Scientist: This site mixes greasy side chains with charged ones and exposed backbone, so a binder has to cover nonpolar surface without stranding polar groups. The target is a bacterial PemK/MazF family toxin from a type II toxin-antitoxin system, and the binder is a nanobody.

The target sequence is: MRRIVRGEVWIVDLGYQGKIRPCVVISQEPEDIDRDLRTVAPFTTQPRRSRFEVPLDVPALSREKSVVDAQNLMTTTSSKFLRKVGRLSGVQLDEVCAAARAWLEL

The starting nanobody is: QVQLVESGGALVQPGGSLRLSCAASGFTVSDFLMRWYRQAPGKEREWVAYIFEEGPKTSYEDSVKGRFTISRDDARNTVYLQMNSLKPEDTAVYYCAKDGFDADGLTPDSWGQGTQVTVSS

Folding the sequences together gives this model.
């Protein structure tokens, strides 16, 4: 299977209405004994300035599609990943993960 | 000069079948996510199906699952929609669309003119 690496930005089929959205991968790669799952945080088109939203500068995306909703974590199989469109810097990824940890109180 | 030309729309009886064609020029269909949409009179355009090389390969809107099949002929650079067990609620103009990964990878960037499908007794 394709490698889907933490920090990468992928276009992902959300599983309803043909909705396909950019998402950042925040989970590690599974090994053979693990389930074929990845956890992602989607970029939102309707930001509300929540403290769990992370505005980013991602060259492959338009500015209105460059806010990550770290509250709306989704876990799905590798078969829903359509195309890699970018990768976050270490700093950007840390910001997303910090927002996700804060949301989950971890 | 991206062009998409739909054909195959017709008047059919309920329970009938049709195959729509979308002939593409100016790009290679297998390089892009290709979609069918439809628009019934007085309604918003709605997604029907897509085909792409990666991911689930094909995907369908719930009301057409098991009845419609999207496919692709790379040699003819053409996308098809095989429609079986047609119902009056399938009456719509059907549009072929090309998704534009270069821009955002989120919405279609090219559309055909549409082909009319009418299902009535």
């Amino acid at each position: 299977m394709r490698r889907i690496v933490r920090g990468e930005v992928w276009i992902v089929d959300l599983g309803y209405q043909g909705k396909i959205r950019p998402c950042v991968v925040i989970s590690q790669e599974p090994e053979d004994i693990d389930r074929d799952l990845r956890t992602v945080a989607p970029f939102t088109t309707q930001p509300r300035r929540s403290r769990f939203e992370v505005p980013l500068d991602v060259p492959a995306l338009s500015r209105e599609k460059s806010v990550v909703d770290a509250q709306n974590l989704m876990t799905t199989t590798s078969s829903k990943f359509l195309r890699k469109v970018g990768r976050l810097s270490g700093v950007q990824l840390d910001e997303v993960c910090a927002a996700a940890r804060a949301w989950l109180e971890l | 000069q991206v062009q998409l030309v739909e054909s195959g729309g017709a008047l059919v009886q309920p329970g009938g079948s049709l195959r729509l064609s979308c002939a593409a020029s100016g790009f290679t269909v297998s390089d892009f996510l290709m979609r069918w949409y439809r628009q019934a009179p007085g309604k918003e355009r709605e997604w029907v199906a897509y085909i792409f090389e990666e991911g689930p390969k094909t995907s369908y809107e719930d009301s057409v699952k098991g009845r419609f099949t999207i496919s692709r002929d790379d040699a003819r650079n053409t996308v098809y929609l095989q429609m079986n067990s047609l119902k009056p609620e399938d009456t719509a103009v059907y549009y072929c669309a090309k998704d534009g990964f270069d821009a955002d990878g989120l919405t279609p960037d090219s559309w055909g003119q549409g082909t009319q499908v009418t299902v009535s007794s």

Colleague: All the structures and outcomes here come from computation, and none has been checked at the bench. Numbering runs sequentially along each chain, without an antibody scheme. Each design is compared with its parent, the best design up to that point.

Scientist: In the binder's CDR3 loop, Phe101 rests against target Ile11 and Arg83. What happens with leucine in place of Phe101?

Colleague: It is predicted to strengthen binding, and this design becomes the parent. Leucine keeps the contact with target Ile11 and gives up Arg83. A smaller aliphatic group may fit this spot more comfortably than a ring.

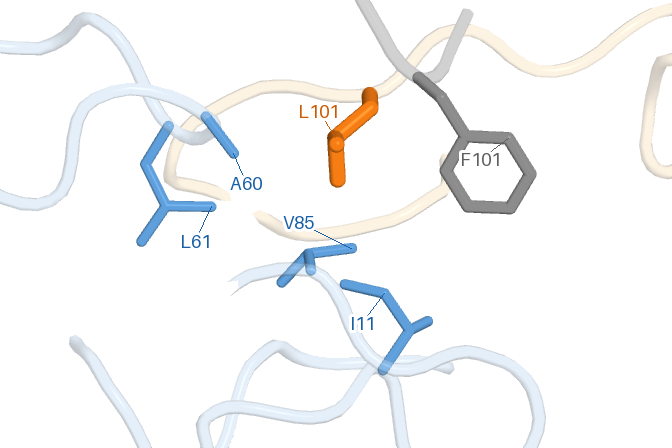
Leucine (orange) in place of binder Phe101 (gray), with target Ile11, Ala60, Leu61 and Val85 in blue. These views use one predicted model apiece and draw its polar contacts as dashes; the text counts only contacts that most of the models share.

Scientist: Binder Leu106 lies against target Ile11 and Ile20, with a backbone-to-backbone hydrogen bond to Ile20. What about phenylalanine in place of Leu106?

Colleague: The modelled interaction gets weaker, so the parent stands. Phenylalanine has the same partners and the same backbone bond, so the contacts don't explain the loss. Perhaps the ring adds bulk with nothing to repay it.

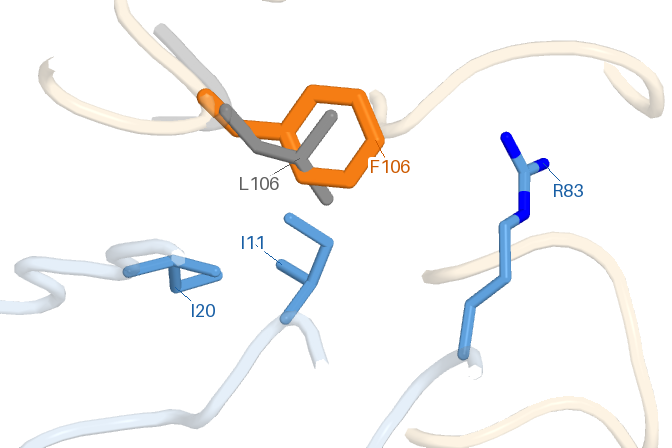
Phenylalanine in place of binder Leu106, with target Ile11, Ile20 and Arg83.

Scientist: And glycine in place of Ala103? That CDR3 alanine only grazes target Pro22, Thr45, Leu61 and Ser66.

Colleague: That is a large predicted loss, and the nanobody can no longer be placed reliably on the target. Glycine allows more backbone conformations, so I suspect alanine helps hold the loop in shape.

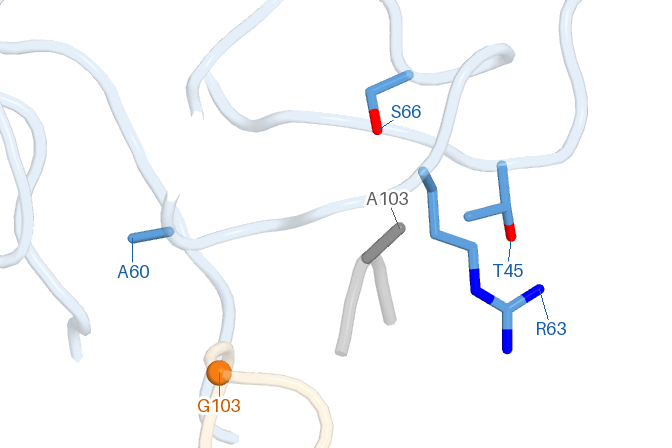
Glycine in place of binder Ala103, overlaid on the parent's pose, with target Thr45, Ala60, Arg63 and Ser66.

Scientist: In CDR2, Phe52 touches target Leu82 and Arg83. How does tryptophan in place of Phe52 fare?

Colleague: It comes out behind in the prediction. Tryptophan still meets target Leu82 but loses Arg83, and the larger ring may be awkward to seat against this strand.

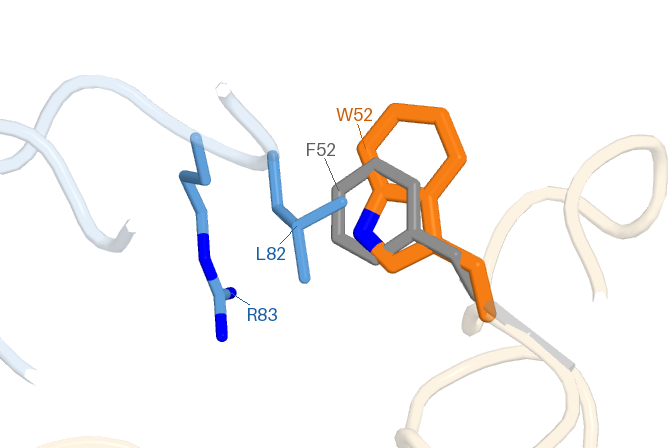
Tryptophan in place of binder Phe52, with target Leu82 and Arg83.

Scientist: Binder Leu106 still covers target Ile11 and Ile20 and bonds to the Ile20 backbone. What does tyrosine in place of Leu106 do?

Colleague: The modelled interaction gets much stronger, and tyrosine is carried forward. It keeps those contacts and adds a hydrogen bond to target Arg83. Elsewhere, binder Tyr50 reaches target Leu82, and binder Glu54 forms a salt bridge with Arg83. Since phenylalanine falls behind here, the hydroxyl probably makes the difference, giving the arginine a partner while the ring covers the isoleucines.

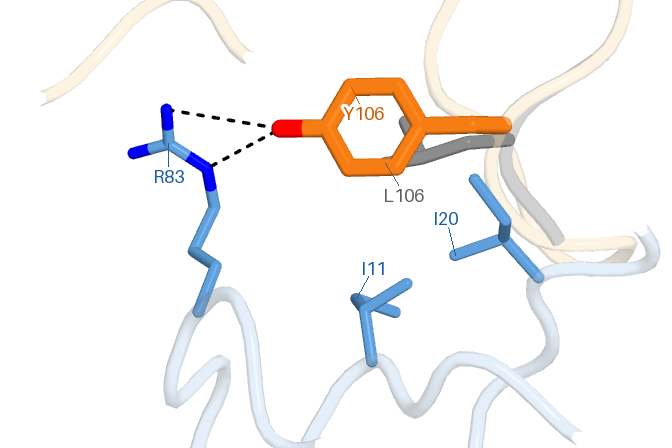
Tyrosine in place of binder Leu106, with target Ile11, Ile20 and Arg83.

Scientist: Glu53 in CDR2 makes a salt bridge with target Arg83. What about asparagine in place of Glu53?

Colleague: That gives a predicted gain and a new parent. Asparagine has no persistent target contact. Binder Leu33 now meets target Ile20, and binder Glu54 and Tyr106 meet target Leu82, while binder Tyr50 leaves Leu82 and Glu54 loses its salt bridge. The benefit may be indirect, with the neighbors settling differently on the nonpolar surface.

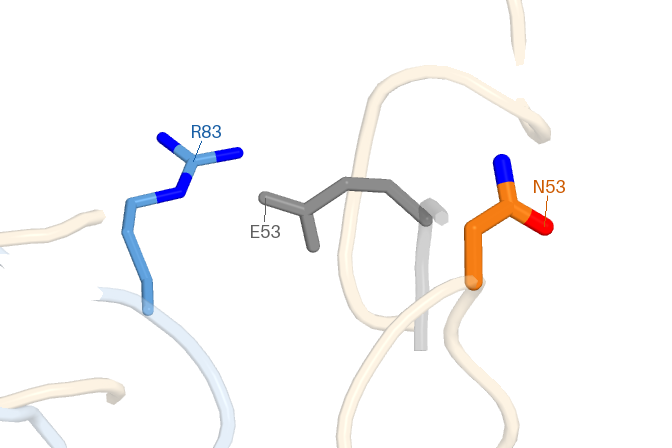
Asparagine in place of binder Glu53, with target Arg83.

Scientist: Asp104 in CDR3 has a backbone hydrogen bond to target Arg21, touches and hydrogen-bonds to Thr45, and sits near the like-charged Glu64. How about tryptophan in place of Asp104?

Colleague: It is predicted to weaken binding greatly. Tryptophan spreads over target Phe43, Thr44, Thr45, Leu61, Arg63 and Ser66 and bonds to the Leu61 backbone, but the nanobody shifts. Binder Phe52 and Glu54 pick up target Arg83, while binder Leu33, Glu54 and Leu101 come off target Ile20, Leu82 and Ile11, respectively. Making room for the ring seems to cost both the aspartate's hydrogen bonds and packing elsewhere.

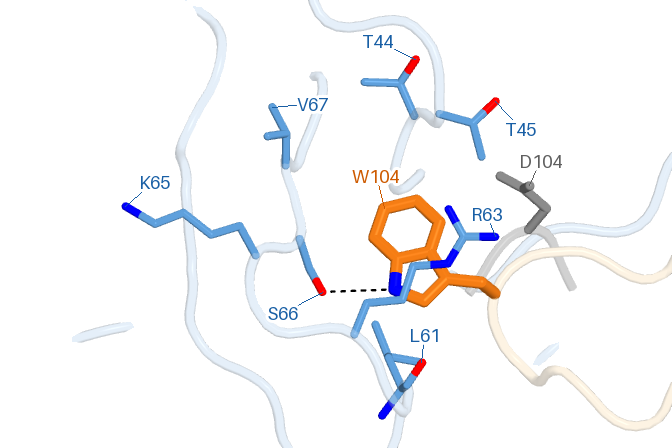
Tryptophan in place of binder Asp104, with target Thr44, Thr45, Leu61, Arg63 and Ser66.

Scientist: Pro56 in CDR2 just brushes target Asp13, Ser79, Lys80 and Leu82. What follows from glycine in place of Pro56?

Colleague: A predicted loss. Glycine holds no steady contact. Binder Lys57 gains target Leu82 and a bond to the Ser79 backbone, but the packing by binder Leu33, Glu54 and Tyr106 that arrived with Asn53 disappears. Proline's stiffness may support that arrangement.

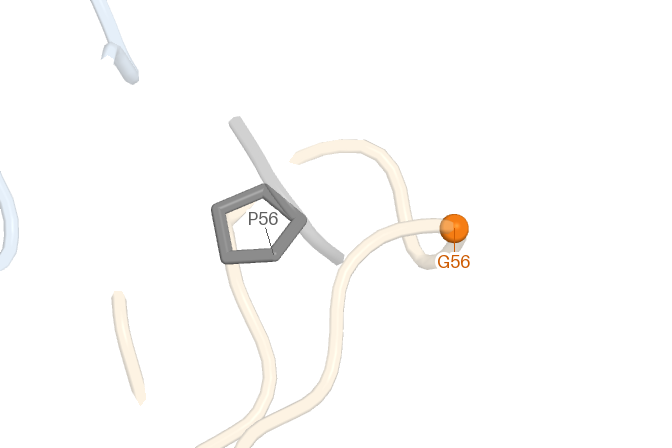
Glycine in place of binder Pro56, with no target residue near enough to draw.

Scientist: In this parent, binder Phe52 leans on target Leu82. And with aspartate in place of Phe52?

Colleague: The design comes out far behind in the prediction. Aspartate forms a salt bridge with target Arg83, binder Asn53 bonds to that arginine too, and binder Lys57 reaches target Ser79 and Leu82. However, binder Glu54 leaves Leu82 and binder Leu101 leaves target Leu61. The new polar links apparently cannot replace nonpolar cover on the leucines.

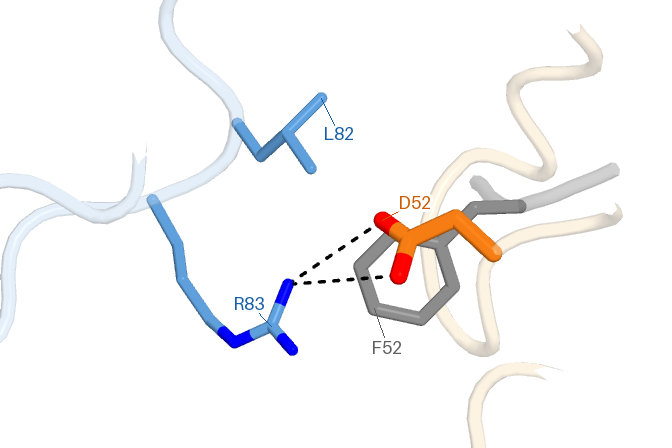
Aspartate in place of binder Phe52, with target Leu82 and Arg83.

Scientist: Binder Tyr106 now touches target Ile11, Ile20 and Leu82, and hydrogen-bonds to Arg83 and the Ile20 backbone. What about asparagine in place of Tyr106?

Colleague: The modelled interaction gets much weaker. Asparagine touches target Lys19 and bonds to the Ile20 backbone, but the nanobody moves, and binder Asp104 loses its bond to target Arg21. This side chain is probably too short and polar to cover the isoleucines.

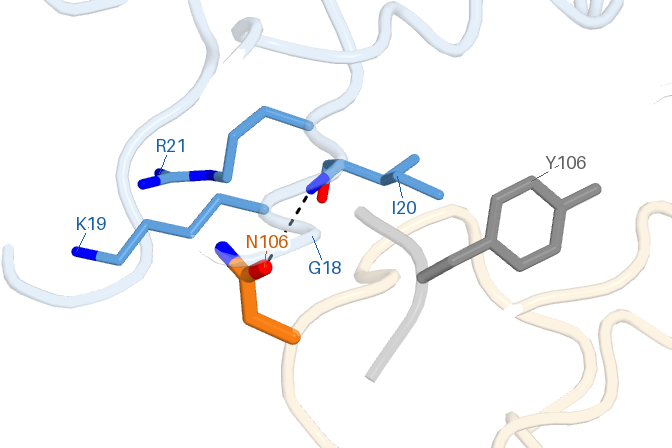
Asparagine in place of binder Tyr106, with target Gly18, Lys19, Ile20 and Arg21.

Scientist: Starting from those same tyrosine contacts, what about leucine in place of Tyr106?

Colleague: Going back is a large predicted loss. Leucine lies against target Ile11, Ile20, Arg21 and Pro22, but lacks both hydrogen bonds and the Leu82 contact. Nonpolar packing alone seems unable to match tyrosine.

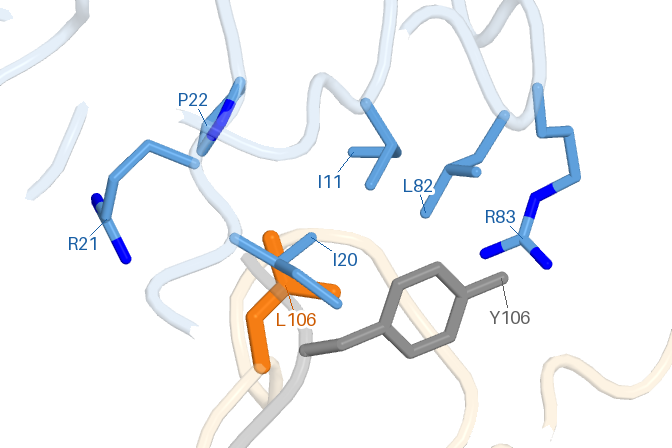
Leucine in place of binder Tyr106, with target Ile11, Ile20, Arg21, Pro22, Leu82 and Arg83.

Scientist: Glu54 in CDR2 rests on target Leu82. How does valine in place of Glu54 do?

Colleague: It is predicted to weaken binding sharply. There is no trustworthy pose, so contacts can't tell us why. Valine branches close to the backbone and might distort the loop, or glutamate's reach and charge might matter.

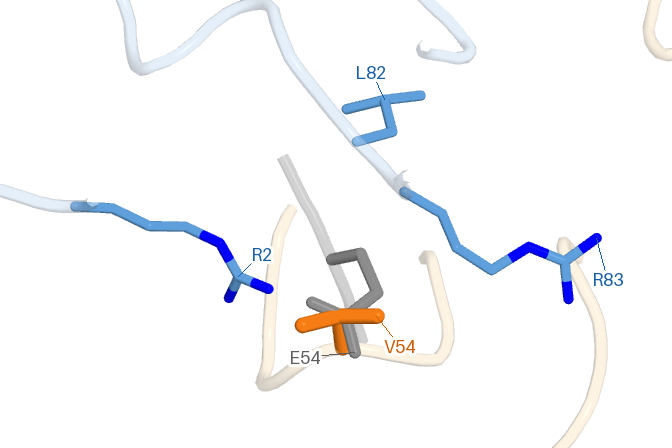
Valine in place of binder Glu54, with target Arg2, Leu82 and Arg83.

Scientist: Binder Ala103 now lightly touches target Pro22, Thr45, Val58, Leu61, Glu64 and Ser66. What does glycine in place of Ala103 do in this parent?

Colleague: Again it falls far behind in the prediction. Glycine skims target Pro22, Leu61 and Ser62. Binder Glu54 regains its salt bridge, but binder Leu101 loses target Leu61, and binder Asp104 loses its bond to target Thr45. That fits the idea that alanine positions its neighbors.

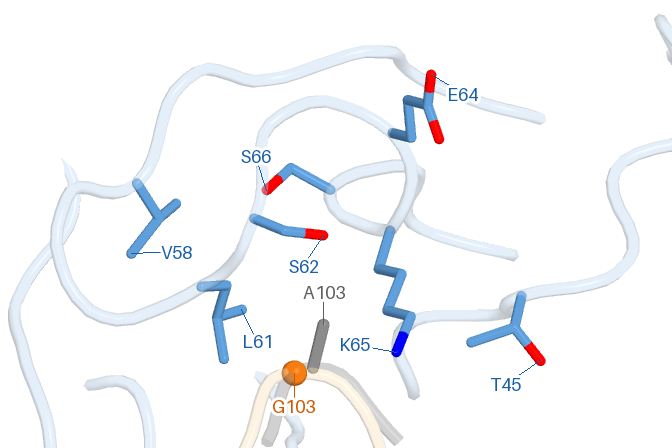
Glycine in place of binder Ala103, with target Thr45, Val58, Leu61, Ser62, Glu64 and Ser66.

Scientist: Arg35 in CDR1 hydrogen-bonds to the backbone of target Gly18. What about leucine in place of Arg35?

Colleague: The predicted loss is large, and no dependable pose emerges. Leucine's side chain cannot donate a hydrogen bond, so the replacement probably removes an anchor on this target loop.

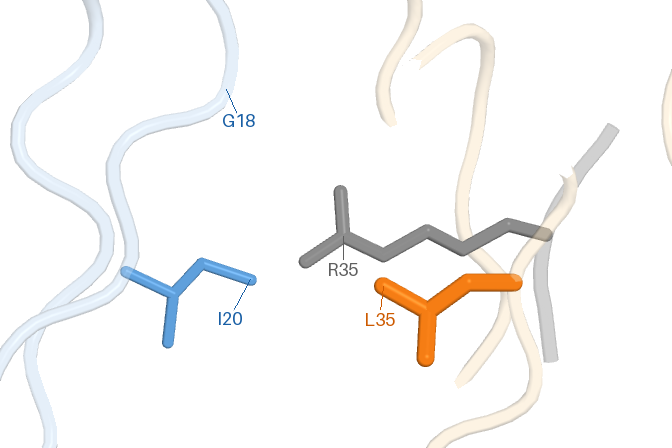
Leucine in place of binder Arg35, with target Gly18 and Ile20.

Scientist: And serine in place of Ala103, where the binder has those light contacts around target Pro22 and Leu61?

Colleague: The modelled interaction gets weaker. Serine sits against target Leu61 and Ser62. Binder Asp104 trades its bond to target Thr45 for a salt bridge with Lys65, and binder Leu101 loses Leu61. A hydroxyl may suit this partly nonpolar spot less well and nudge the loop aside.

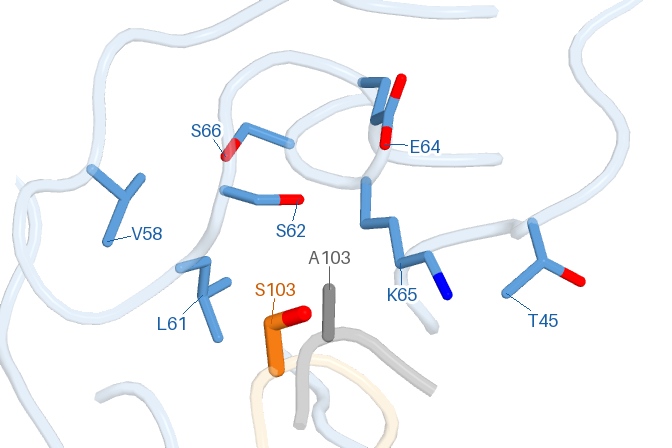
Serine in place of binder Ala103, with target Thr45, Leu61, Ser62, Glu64 and Lys65.

Scientist: What about methionine in place of Phe52, the binder ring that lies on target Leu82?

Colleague: It is predicted to weaken binding. Methionine still touches target Leu82, but binder Glu54 and Tyr106 no longer do, and binder Leu33 leaves target Ile20. Binder Asp102 also approaches the like charge of target Glu64. A flexible chain may organize this patch less well than a phenyl ring.

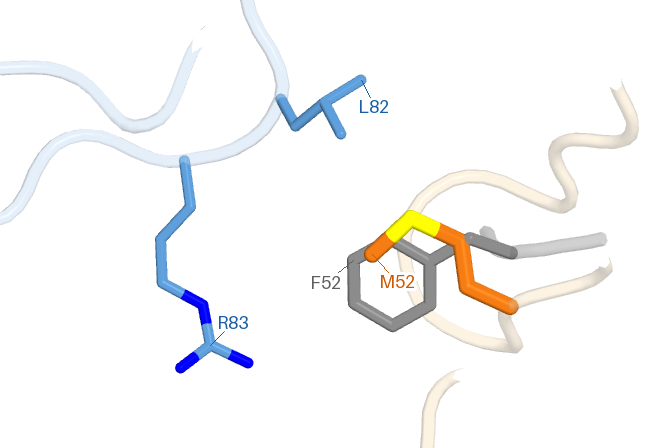
Methionine in place of binder Phe52, with target Leu82 and Arg83.

Scientist: Binder Asp104 still bonds to target Arg21 and Thr45, close to Glu64. How does methionine in place of Asp104 fare?

Colleague: It comes out behind in the prediction. Methionine lies along target Thr44 and Thr45 without either hydrogen bond, and binder Leu33 and Leu101 lose target Ile20 and Leu61, respectively. Aspartate's bonds seem to outweigh any repulsion from the nearby glutamate.

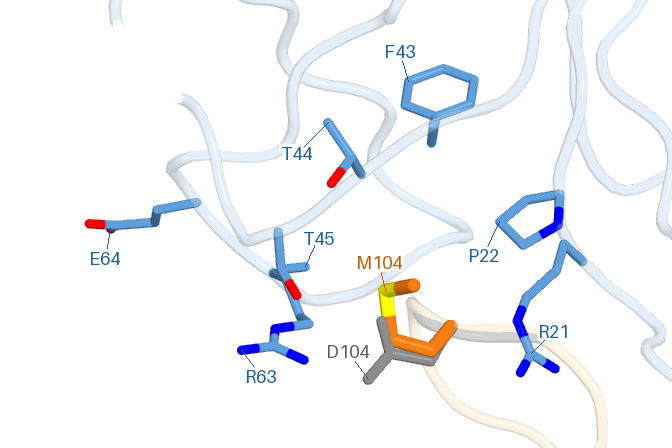
Methionine in place of binder Asp104, with target Arg21, Thr44, Thr45 and Glu64.

Scientist: Binder Tyr106 spans target Ile11, Ile20, Leu82 and Arg83. What happens with methionine in place of Tyr106?

Colleague: That brings a large predicted loss. Methionine keeps both isoleucines but neither hydrogen bond, the pose changes, and binder Leu101 comes off target Ile11 and Leu61. Length without a ring and hydroxyl appears insufficient.

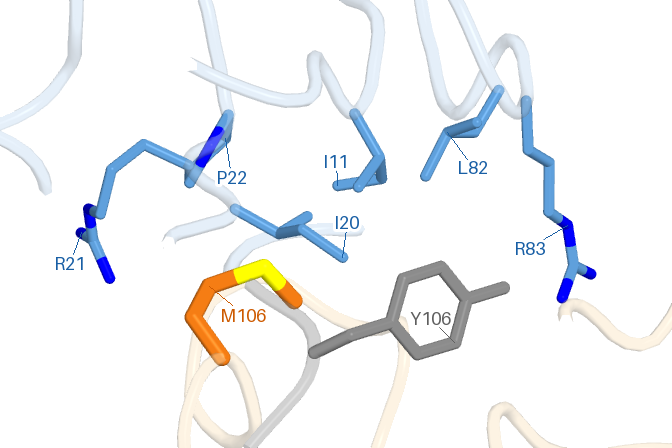
Methionine in place of binder Tyr106, with target Ile11, Ile20, Leu82 and Arg83.

Scientist: And glycine in place of Tyr106, from the same set of contacts?

Colleague: The modelled interaction gets far weaker. Glycine only grazes target Ile20 and the nanobody shifts. Binder Phe52 and Glu54 meet target Arg83, while binder Leu101 again loses both partners. The tyrosine likely steadies the surrounding interface as well as making its own contacts.

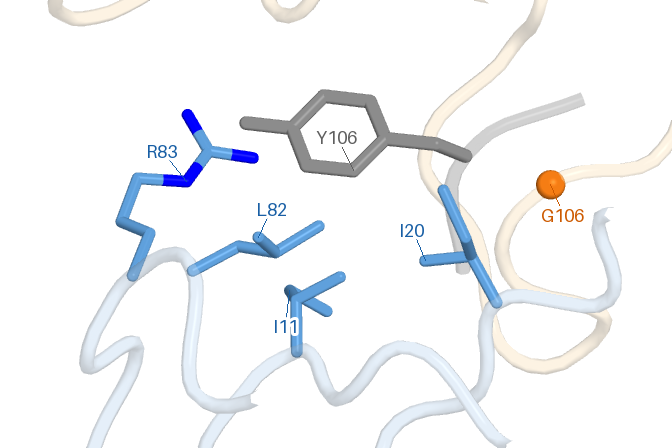
Glycine in place of binder Tyr106, with target Ile11, Ile20, Leu82 and Arg83.

Scientist: Which design is best overall?

Colleague: The one with leucine in place of Phe101, tyrosine in place of Leu106 and asparagine in place of Glu53. It comes out far ahead of the start in the prediction, and its interface is modelled with confidence.

Its sequence is: QVQLVESGGALVQPGGSLRLSCAASGFTVSDFLMRWYRQAPGKEREWVAYIFNEGPKTSYEDSVKGRFTISRDDARNTVYLQMNSLKPEDTAVYYCAKDGLDADGYTPDSWGQGTQVTVSS

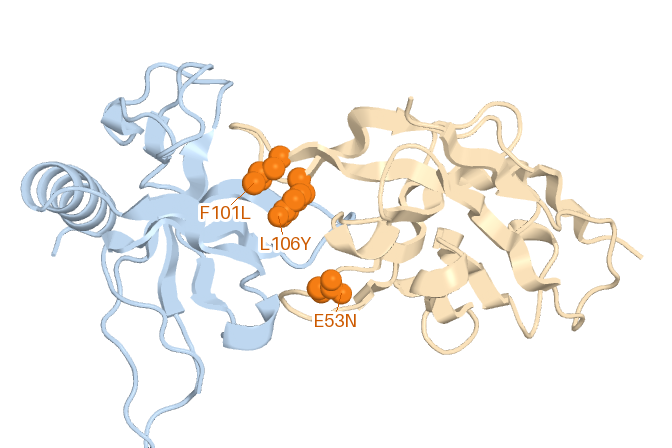
The whole complex, with the target pale blue, the binder pale orange and side chains that differ from the start as orange spheres.

Scientist: So what does this target want from a binder?

Colleague: The predictions favor nonpolar cover over target Ile11, Ile20, Leu61 and Leu82, bordered by well-placed hydrogen bonds. Binder Tyr106 does both jobs, covering the strand residues and bonding to target Arg83. The binder also does best with leucine at 101, phenylalanine at 52 and neutral asparagine at 53. Its polar anchors appear to be Arg35, on the target's Gly18 backbone, and Asp104, on target Arg21 and Thr45, while binder Ala103, Pro56 and Glu54 may help shape the loops. Binder Trp47 meets target Gln17 and Gly18, and binder Tyr50 meets target Asp13 and Ile20, though no replacement probes either.

The predictions disfavor glycine at the loop positions sampled, anything tried in place of Tyr106, greasy replacements for binder Arg35, Glu54 or Asp104, and a larger, floppier or charged side chain at binder position 52. An extra salt bridge or a broader local contact is a poor trade when it disturbs the surrounding packing.